A phenylalanine near the end of a helix offers its flat, oily ring to a binder. It belongs to our target, an HNH endonuclease 5 domain-containing protein from Leptospira, possibly represented here by just one domain. The binder is a nanobody, numbered sequentially along its chain rather than by an antibody scheme.

The target sequence: MKEENDYKPKAHEIYELFNKQDYRCFVTGNKFTKKNVDIGHIIPMSKGGKHEFENLCLFDKAFTGLKRYYTVDEIKEILKEVFTHEQK

The starting nanobody: EVQLQASGGGFVQPGGSLRLSCAASGADFDFLLMGWFRQAPGKEREFVSAILVYSPDEHYYADSVKGRFTISRDNSKNTVYLQMNSLRAEDTATYYCAWLGVRGRGRLYKYWGQGTQVTVSS

Predicted starting complex, target first:
């Protein structure tokens, strides 16, 4: 019996994710036009997400660090805070 | 590299309207947010409004402009607009567009355009 933490997505599962997302980044909604795709969890494991196919998503590599710890809604709030921070 | 070109400023009487626009051009950056700041003489630059480029339902306003200003973008262009209605003397400022994007190794950068003057006076 294999434990859940041994799960490794297969090629057809990655293809299925692309189709589910209409070839768009899960964070931004942009179509993937470059080979800048990474995979991660819809709900990060640090927030109780499970390592399973139903909790996987594809996103722009620019967000790899953030998506490890944050949901999409949290990332959007971080971006708003970065943008509104006034530089002197 | 990236160039932001703001336009649409001018002189207007209180209660009037202006529409600012800002076009971004240049390098292969993925735009995330675009928006507006303003700076009146002798004051610090302050946030006015922002929109997520690819999530247009997500737009933000400073409290001082809510209900009077509307930010929008053209989905087919890297262009953001600010419709300013019911203008008041305190809206007098140089308005700057700003853009937050991703470059190269996934780093976030904020860029500024040149300002456009808005003057609201009797």
């Amino acid at each position: 019996m294999k434990e859940e933490n041994d799960y490794k997505p297969k090629a057809h599962e990655i293809y299925e994710l692309f189709n589910k997302q209409d070839y768009r980044c899960f964070v931004t909604g942009n179509k993937f036009t470059k080979k800048n795709v990474d995979i991660g969890h819809i709900i990060p494991m640090s927030k109780g997400g499970k390592h399973e196919f139903e909790n996987l998503c594809l996103f722009d590599k620019a967000f790899t660090g953030l998506k490890r710890y944050y949901t999409v809604d949290e990332i959007k709030e971080i971006l708003k805070e970065v943008f509104t921070h006034e530089q002197k | 590299e990236v160039q932001l070109q703001a336009s649409g400023g001018g002189f207007v009487q209180p209660g009037g309207s202006l529409r600012l626009s800002c076009a971004a051009s240049g390098a292969d950056f993925d735009f995330l947010l675009m928006g507006w700041f303003r700076q009146a003489p002798g004051k610090e630059r302050e946030f006015v409004s922002a929109i997520l480029v690819y999530s247009p339902d997500e737009h933000y306003y400073a409290d001082s402009v809510k209900g009077r200003f509307t930010i929008s973008r053209d989905n087919s262009k890297n262009t953001v607009y600010l419709q300013m209605n019911s203008l008041r003397a305190e809206d007098t400022a140089t308005y700057y567009c700003a853009w937050l994007g991703v470059r190269g190794r996934g780093r976030l950068y904020k860029y500024w355009g040149q300002g456009t003057q808005v003057t609201v006076s009797s």

That ring is the target's Phe83, and at the outset the binder surrounds it with Leu33, Phe37, Phe47, Ala50, Ala98, Leu100 and Lys110. All structures here are computed, and each substitution's effect is inferred from the predicted interface, not measured. Every candidate is built from, and compared with, the incumbent, the best design so far.

If we introduce Asp30→Gly and Ala98→Leu, should we expect the binder to improve? Asp30, in CDR1, lies near the target's like-charged Asp60, while Ala98, in CDR3, rests on the target's Phe83. No, expect a decline. The candidate has no reliable modelled pose. Leucine may crowd the ring, or glycine may loosen the loop, but their effects cannot be separated.

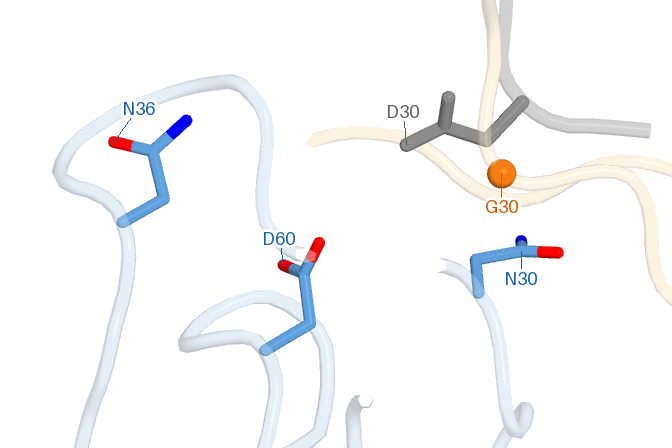
Asp30→Gly near the target's Asn30, Asn36 and Asp60, with the old side chain gray, the new one orange and target residues blue. Only one of the repeated predictions is pictured each time, with dashes for its possible hydrogen bonds; the text counts only contacts that most of the models share.

How would you rate Phe31→Leu, at a CDR1 position with no consistent hold on the target? Neutral, most likely. Leucine only grazes the target's Asn30. One hydrophobic side chain replaces another away from the main contacts, which probably explains the unchanged prediction. The starting design remains the incumbent.

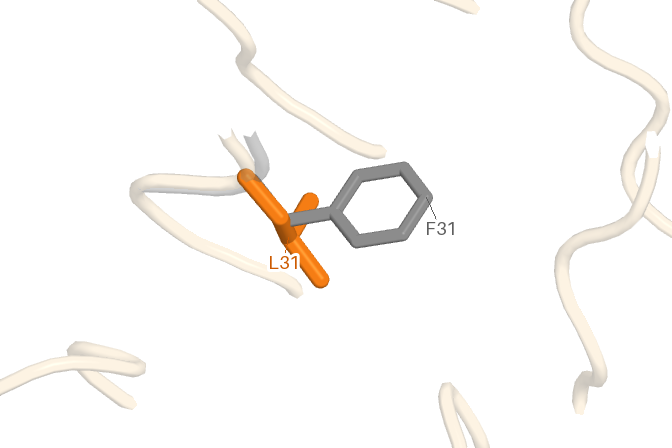
Phe31→Leu, with no target residue near enough to draw.

What should we expect from Val102→Ser, given that this CDR3 valine leans on the target's Ala62? Binding is likely impaired relative to the incumbent, and no dependable pose emerges. Serine is smaller and polar, so it may give up a nonpolar contact that this design needs.

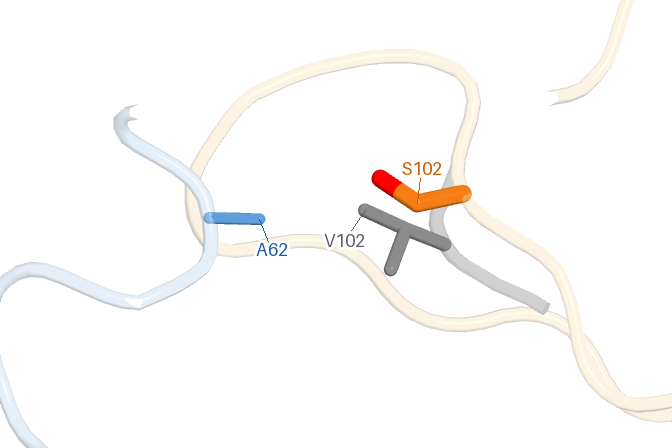
Val102→Ser beside the target's Ala62, with the variant laid onto the earlier design's pose.

Does Leu100→Pro make a stronger binder or a weaker one? This CDR3 leucine lies against the target's Leu79, Val82 and Phe83. A weaker one is predicted, with its placement left uncertain. Proline has less reach, restricts the backbone and lacks an amide hydrogen, so it could both uncover this hydrophobic patch and distort the loop.

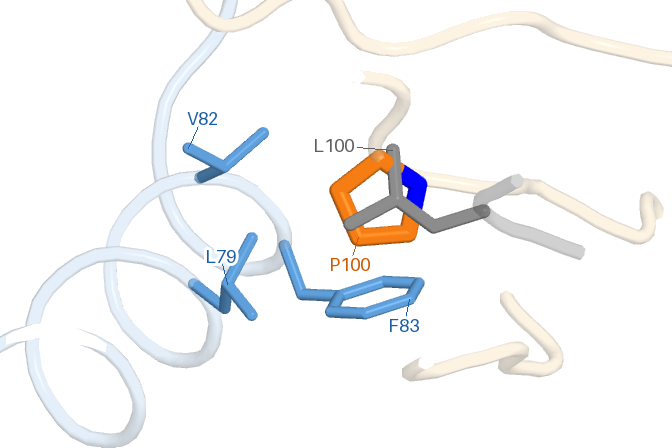
Leu100→Pro next to the target's Leu79, Val82 and Phe83.

Is Asp30→Ser, which replaces the acid near the target's Asp60, better, worse or a tie? The prediction is a tie. Serine brushes the target's Asn30, and elsewhere the binder's Arg45 loses its salt bridge to the target's Glu86. Either the repulsion costs little or that loss offsets its relief. The incumbent stays.

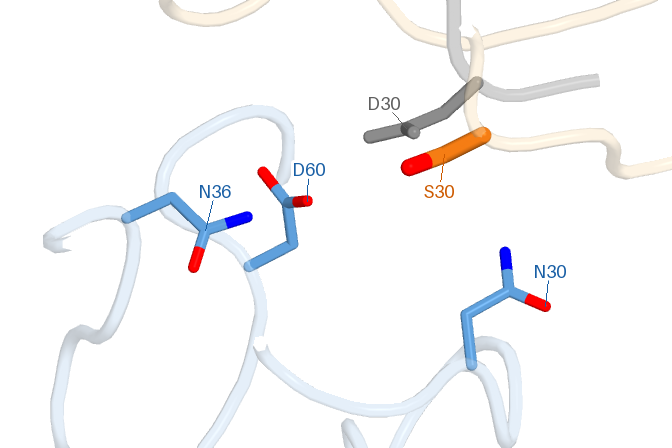
Asp30→Ser near the target's Asn30, Asn36 and Asp60.

Does Leu52→Thr bind less well than the incumbent? The leucine, in CDR2, sits against the target's Lys76. No, it is predicted to bind far better, and it becomes the incumbent. Threonine makes no steady target contact itself, but its neighbours shift. The binder's Val53 gains a backbone hydrogen bond with the target's Asn30, and its Tyr54 leaves Asn30 to settle on the target's Thr28 and Lys76. The smaller residue seems to let the whole loop sit more favourably.

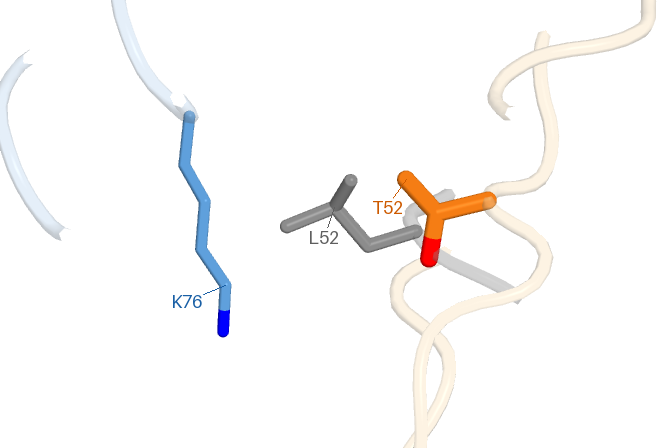
Leu52→Thr beside the target's Lys76.

Should we expect an improvement from Tyr54→Glu, replacing the CDR2 ring that now meets the target's Thr28 and Lys76? No, expect a steep decline. The candidate cannot be placed with confidence. An acid might seem a natural partner for lysine, but a lysine side chain is mostly hydrocarbon, and a ring can lie along it. Glutamate probably sacrifices that packing and is costly to shield from water.

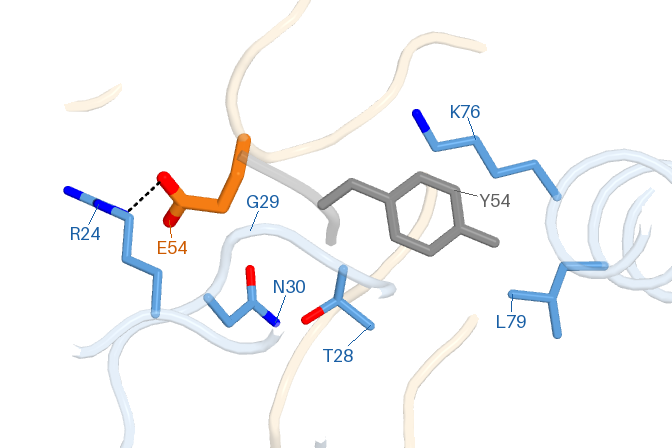
Tyr54→Glu among the target's Arg24, Thr28, Gly29, Asn30, Lys76 and Leu79.

How does the CDR1 pair Phe31→Leu and Leu33→Met rate? Phe31 still has no stable partner, whereas Leu33 touches the target's Leu79 and Phe83. Beneficial, most likely, and both substitutions are carried forward. Met33 keeps those contacts and also reaches the target's Lys80, while the binder's Ser55 gains a hydrogen bond to the target's Asn30. Leu31 stays out of contact and was neutral earlier, which points toward the long, flexible methionine, although Met33 is never tested alone.

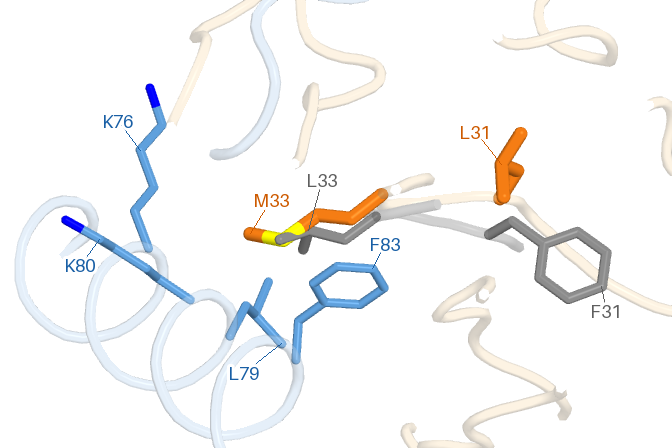
Leu33→Met and Phe31→Leu, shown with the target's Lys76, Leu79, Lys80 and Phe83.

What is the outlook for Asp30→His, with the aspartate still close to the target's Asp60? Binding is likely comparable to the incumbent's, so Asp30 stays. Histidine forms a hydrogen bond with that target acid and rests on the target's Ala62. These contacts look attractive but bring no evident gain. Taken with the serine result, this suggests a tolerant position.

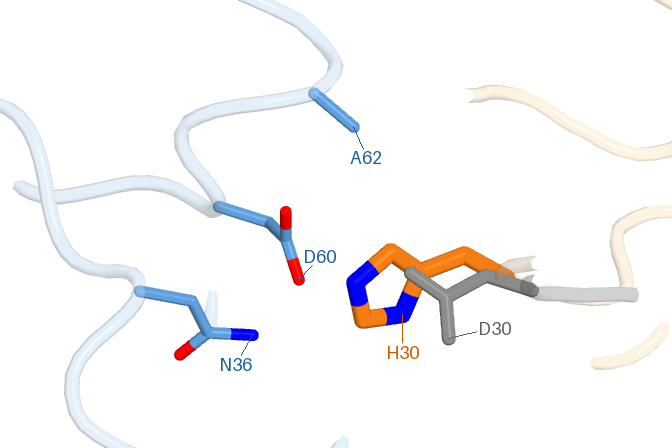
Asp30→His near the target's Asn36, Asp60 and Ala62.

Do Ser55→Gln and Ala98→Tyr together give a stronger binder or a weaker one? Ser55, in CDR2, hydrogen-bonds with the target's Thr28 and Asn30 and lies on its Gly29, while Ala98 touches the target's Phe83. A weaker one is expected. Gln55 keeps Thr28 and Gly29 but lets go of Asn30. Tyr98 retains Phe83 and adds a hydrogen bond to the target's Glu86, with which the binder's Lys110 now forms a salt bridge. However, the binder's Leu100 and Leu108 leave the target's Leu79, and its Glu58 loses a salt bridge to the target's Lys76. The losses apparently outweigh the gains, though neither substitution can be singled out.

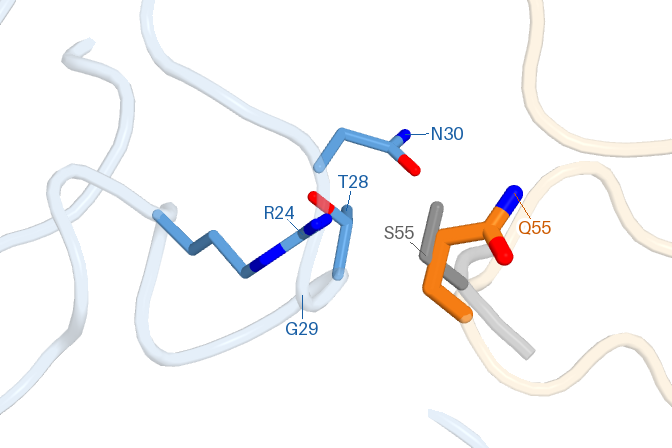
Ser55→Gln beside the target's Arg24, Thr28, Gly29 and Asn30.

Would you call Val53→Tyr with Tyr54→Trp better, worse or a tie? In CDR2, Val53 has the backbone hydrogen bond with the target's Asn30, and Tyr54 covers the target's Thr28 and Lys76. Worse, by prediction. Tyr53 has no lasting contact, and Trp54 keeps Lys76 but trades Thr28 for the target's Leu79 and Lys80. The salt bridge from the binder's Glu58 to Lys76 also disappears. Together, the bulkier residues may pull the loop away from the target's Thr28 to Asn30 stretch.

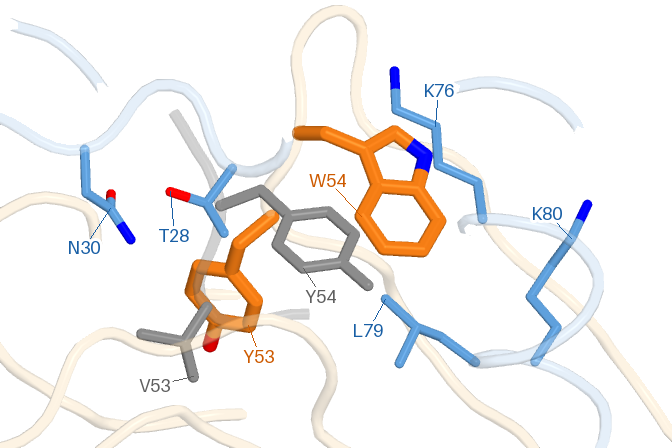
Tyr54→Trp and Val53→Tyr, with the target's Thr28, Asn30, Lys76, Leu79 and Lys80.

Does the binder hold on less well with Leu108→Phe? This CDR3 leucine currently meets the target's Leu79 and Val82. No, better binding is predicted, and this candidate takes over as incumbent. The ring keeps Leu79 and, in place of Val82, reaches the target's Phe63 and Leu66, while the binder's Leu32 slips off Leu79. A broad aromatic face probably fills this hydrophobic surface more completely than leucine does.

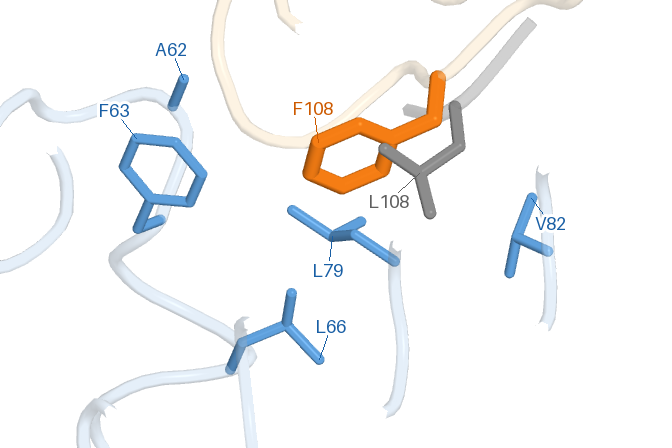
Leu108→Phe among the target's Ala62, Phe63, Leu66, Leu79 and Val82.

If we introduce Val102→Ser into this incumbent, where the valine still rests on the target's Ala62, should we expect improvement? No, expect no meaningful change, and valine is retained. Serine scarcely reaches Ala62. The binder's Arg105 gains a backbone hydrogen bond with the target's Lys61, while its Ser55 loses a hydrogen bond to the target's Asn30. This same substitution hurt the starting design, so the interface may now have enough support elsewhere to absorb it.

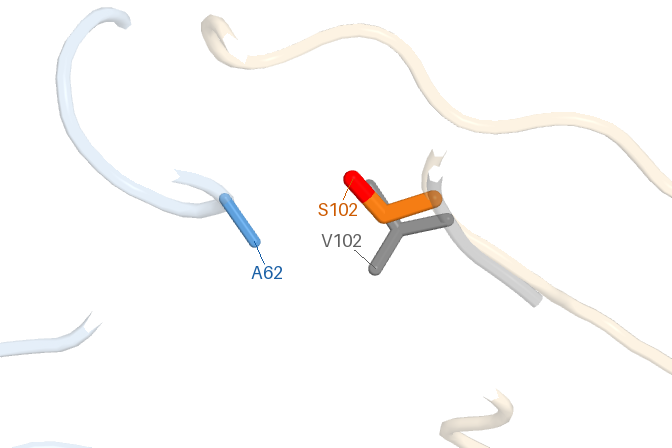
Val102→Ser next to the target's Ala62.

How would you judge Tyr54→Ser, which removes the CDR2 ring from the target's Thr28 and Lys76? Harmful, most likely. Serine keeps Thr28 but not Lys76. The binder's Met33 loses the target's Lys80, its Phe108 loses the target's Phe63, and its Leu100 moves from the target's Leu79 to Val82. With the glutamate result, this suggests that tyrosine helps set the position of the whole binder.

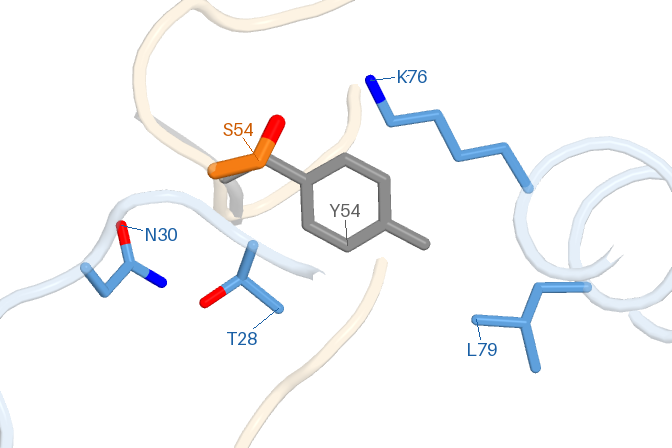
Tyr54→Ser near the target's Thr28, Asn30, Lys76 and Leu79.

What should we anticipate for Phe108→Tyr, where the CDR3 ring contacts the target's Phe63, Leu66 and Leu79? The result is likely comparable to the incumbent, which keeps its place. Tyrosine holds Leu66 and Leu79, gives up Phe63 and forms a hydrogen bond to the backbone of the target's Ala62. The exchange appears even, suggesting that the ring matters more than the hydroxyl.

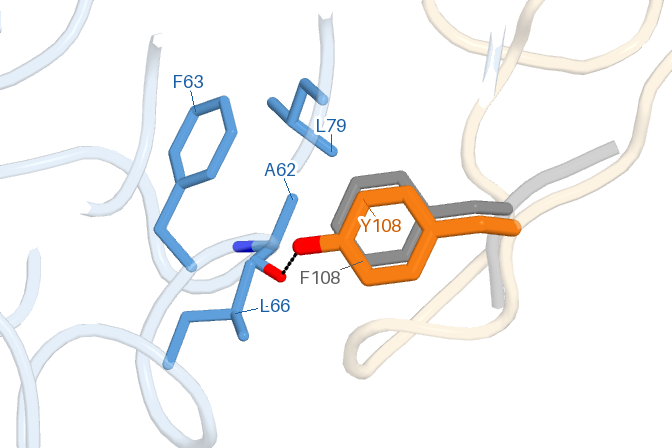
Phe108→Tyr with the target's Ala62, Phe63, Leu66 and Leu79.

Is the binder stronger or weaker with Leu32→Pro and Gly106→Val? Leu32, in CDR1, touches the target's Phe63, and Gly106, in CDR3, shares a backbone hydrogen bond with the target's Ala62. Weaker, the prediction says. Pro32 contacts the target's Leu79 instead, and Val106 meets the target's Leu66 but loses the backbone bond. A new salt bridge between the binder's Asp28 and the target's Lys34 does not compensate. Both substitutions restrict the backbone, so either could disturb its loop.

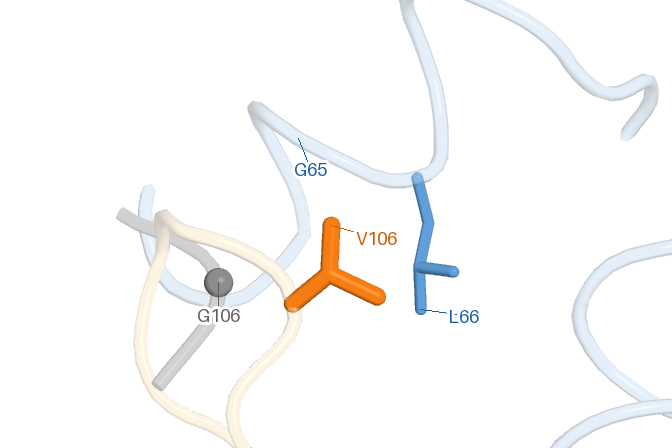
Gly106→Val near the target's Gly65 and Leu66, with the old binder laid onto the new pose.

The best design overall therefore carries Phe31→Leu, Leu33→Met, Leu52→Thr and Leu108→Phe. It is predicted to bind far better than the starting nanobody, with a confidently modelled interface.

Its sequence: EVQLQASGGGFVQPGGSLRLSCAASGADFDLLMMGWFRQAPGKEREFVSAITVYSPDEHYYADSVKGRFTISRDNSKNTVYLQMNSLRAEDTATYYCAWLGVRGRGRFYKYWGQGTQVTVSS

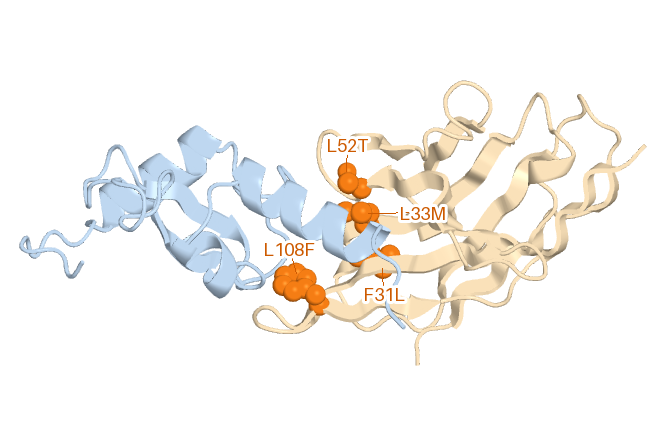
The whole final complex, with the target pale blue, the binder pale orange and side chains that differ from the start as orange spheres.

For this target, the predictions favour hydrophobic cover over Phe83 and Leu79. In the binder, that means methionine at 33, leucine rather than proline at 100, and an aromatic ring at 108 reaching toward the target's Leu66. The binder's Phe37, Phe47, Ala50, Ala98 and Lys110 complete the enclosure of Phe83. Alanine is the cautious choice at 98, since larger residues appear only in pairs that fare worse.

In CDR2, they favour threonine over leucine at 52 and tyrosine at 54, lying on the target's Thr28 and Lys76. The binder's Val53 and Ser55 supply hydrogen bonds to the target's Asn30, and its Glu58 pairs with Lys76. Binder positions 30 and 31 look tolerant, as does 102 once the rest is well anchored. The predictions discourage a small or acidic residue at 54, added bulk at 53 and 54 together, and stiffening 32 and 106 together. New polar contacts are not expected to help when they come at the expense of the existing packing.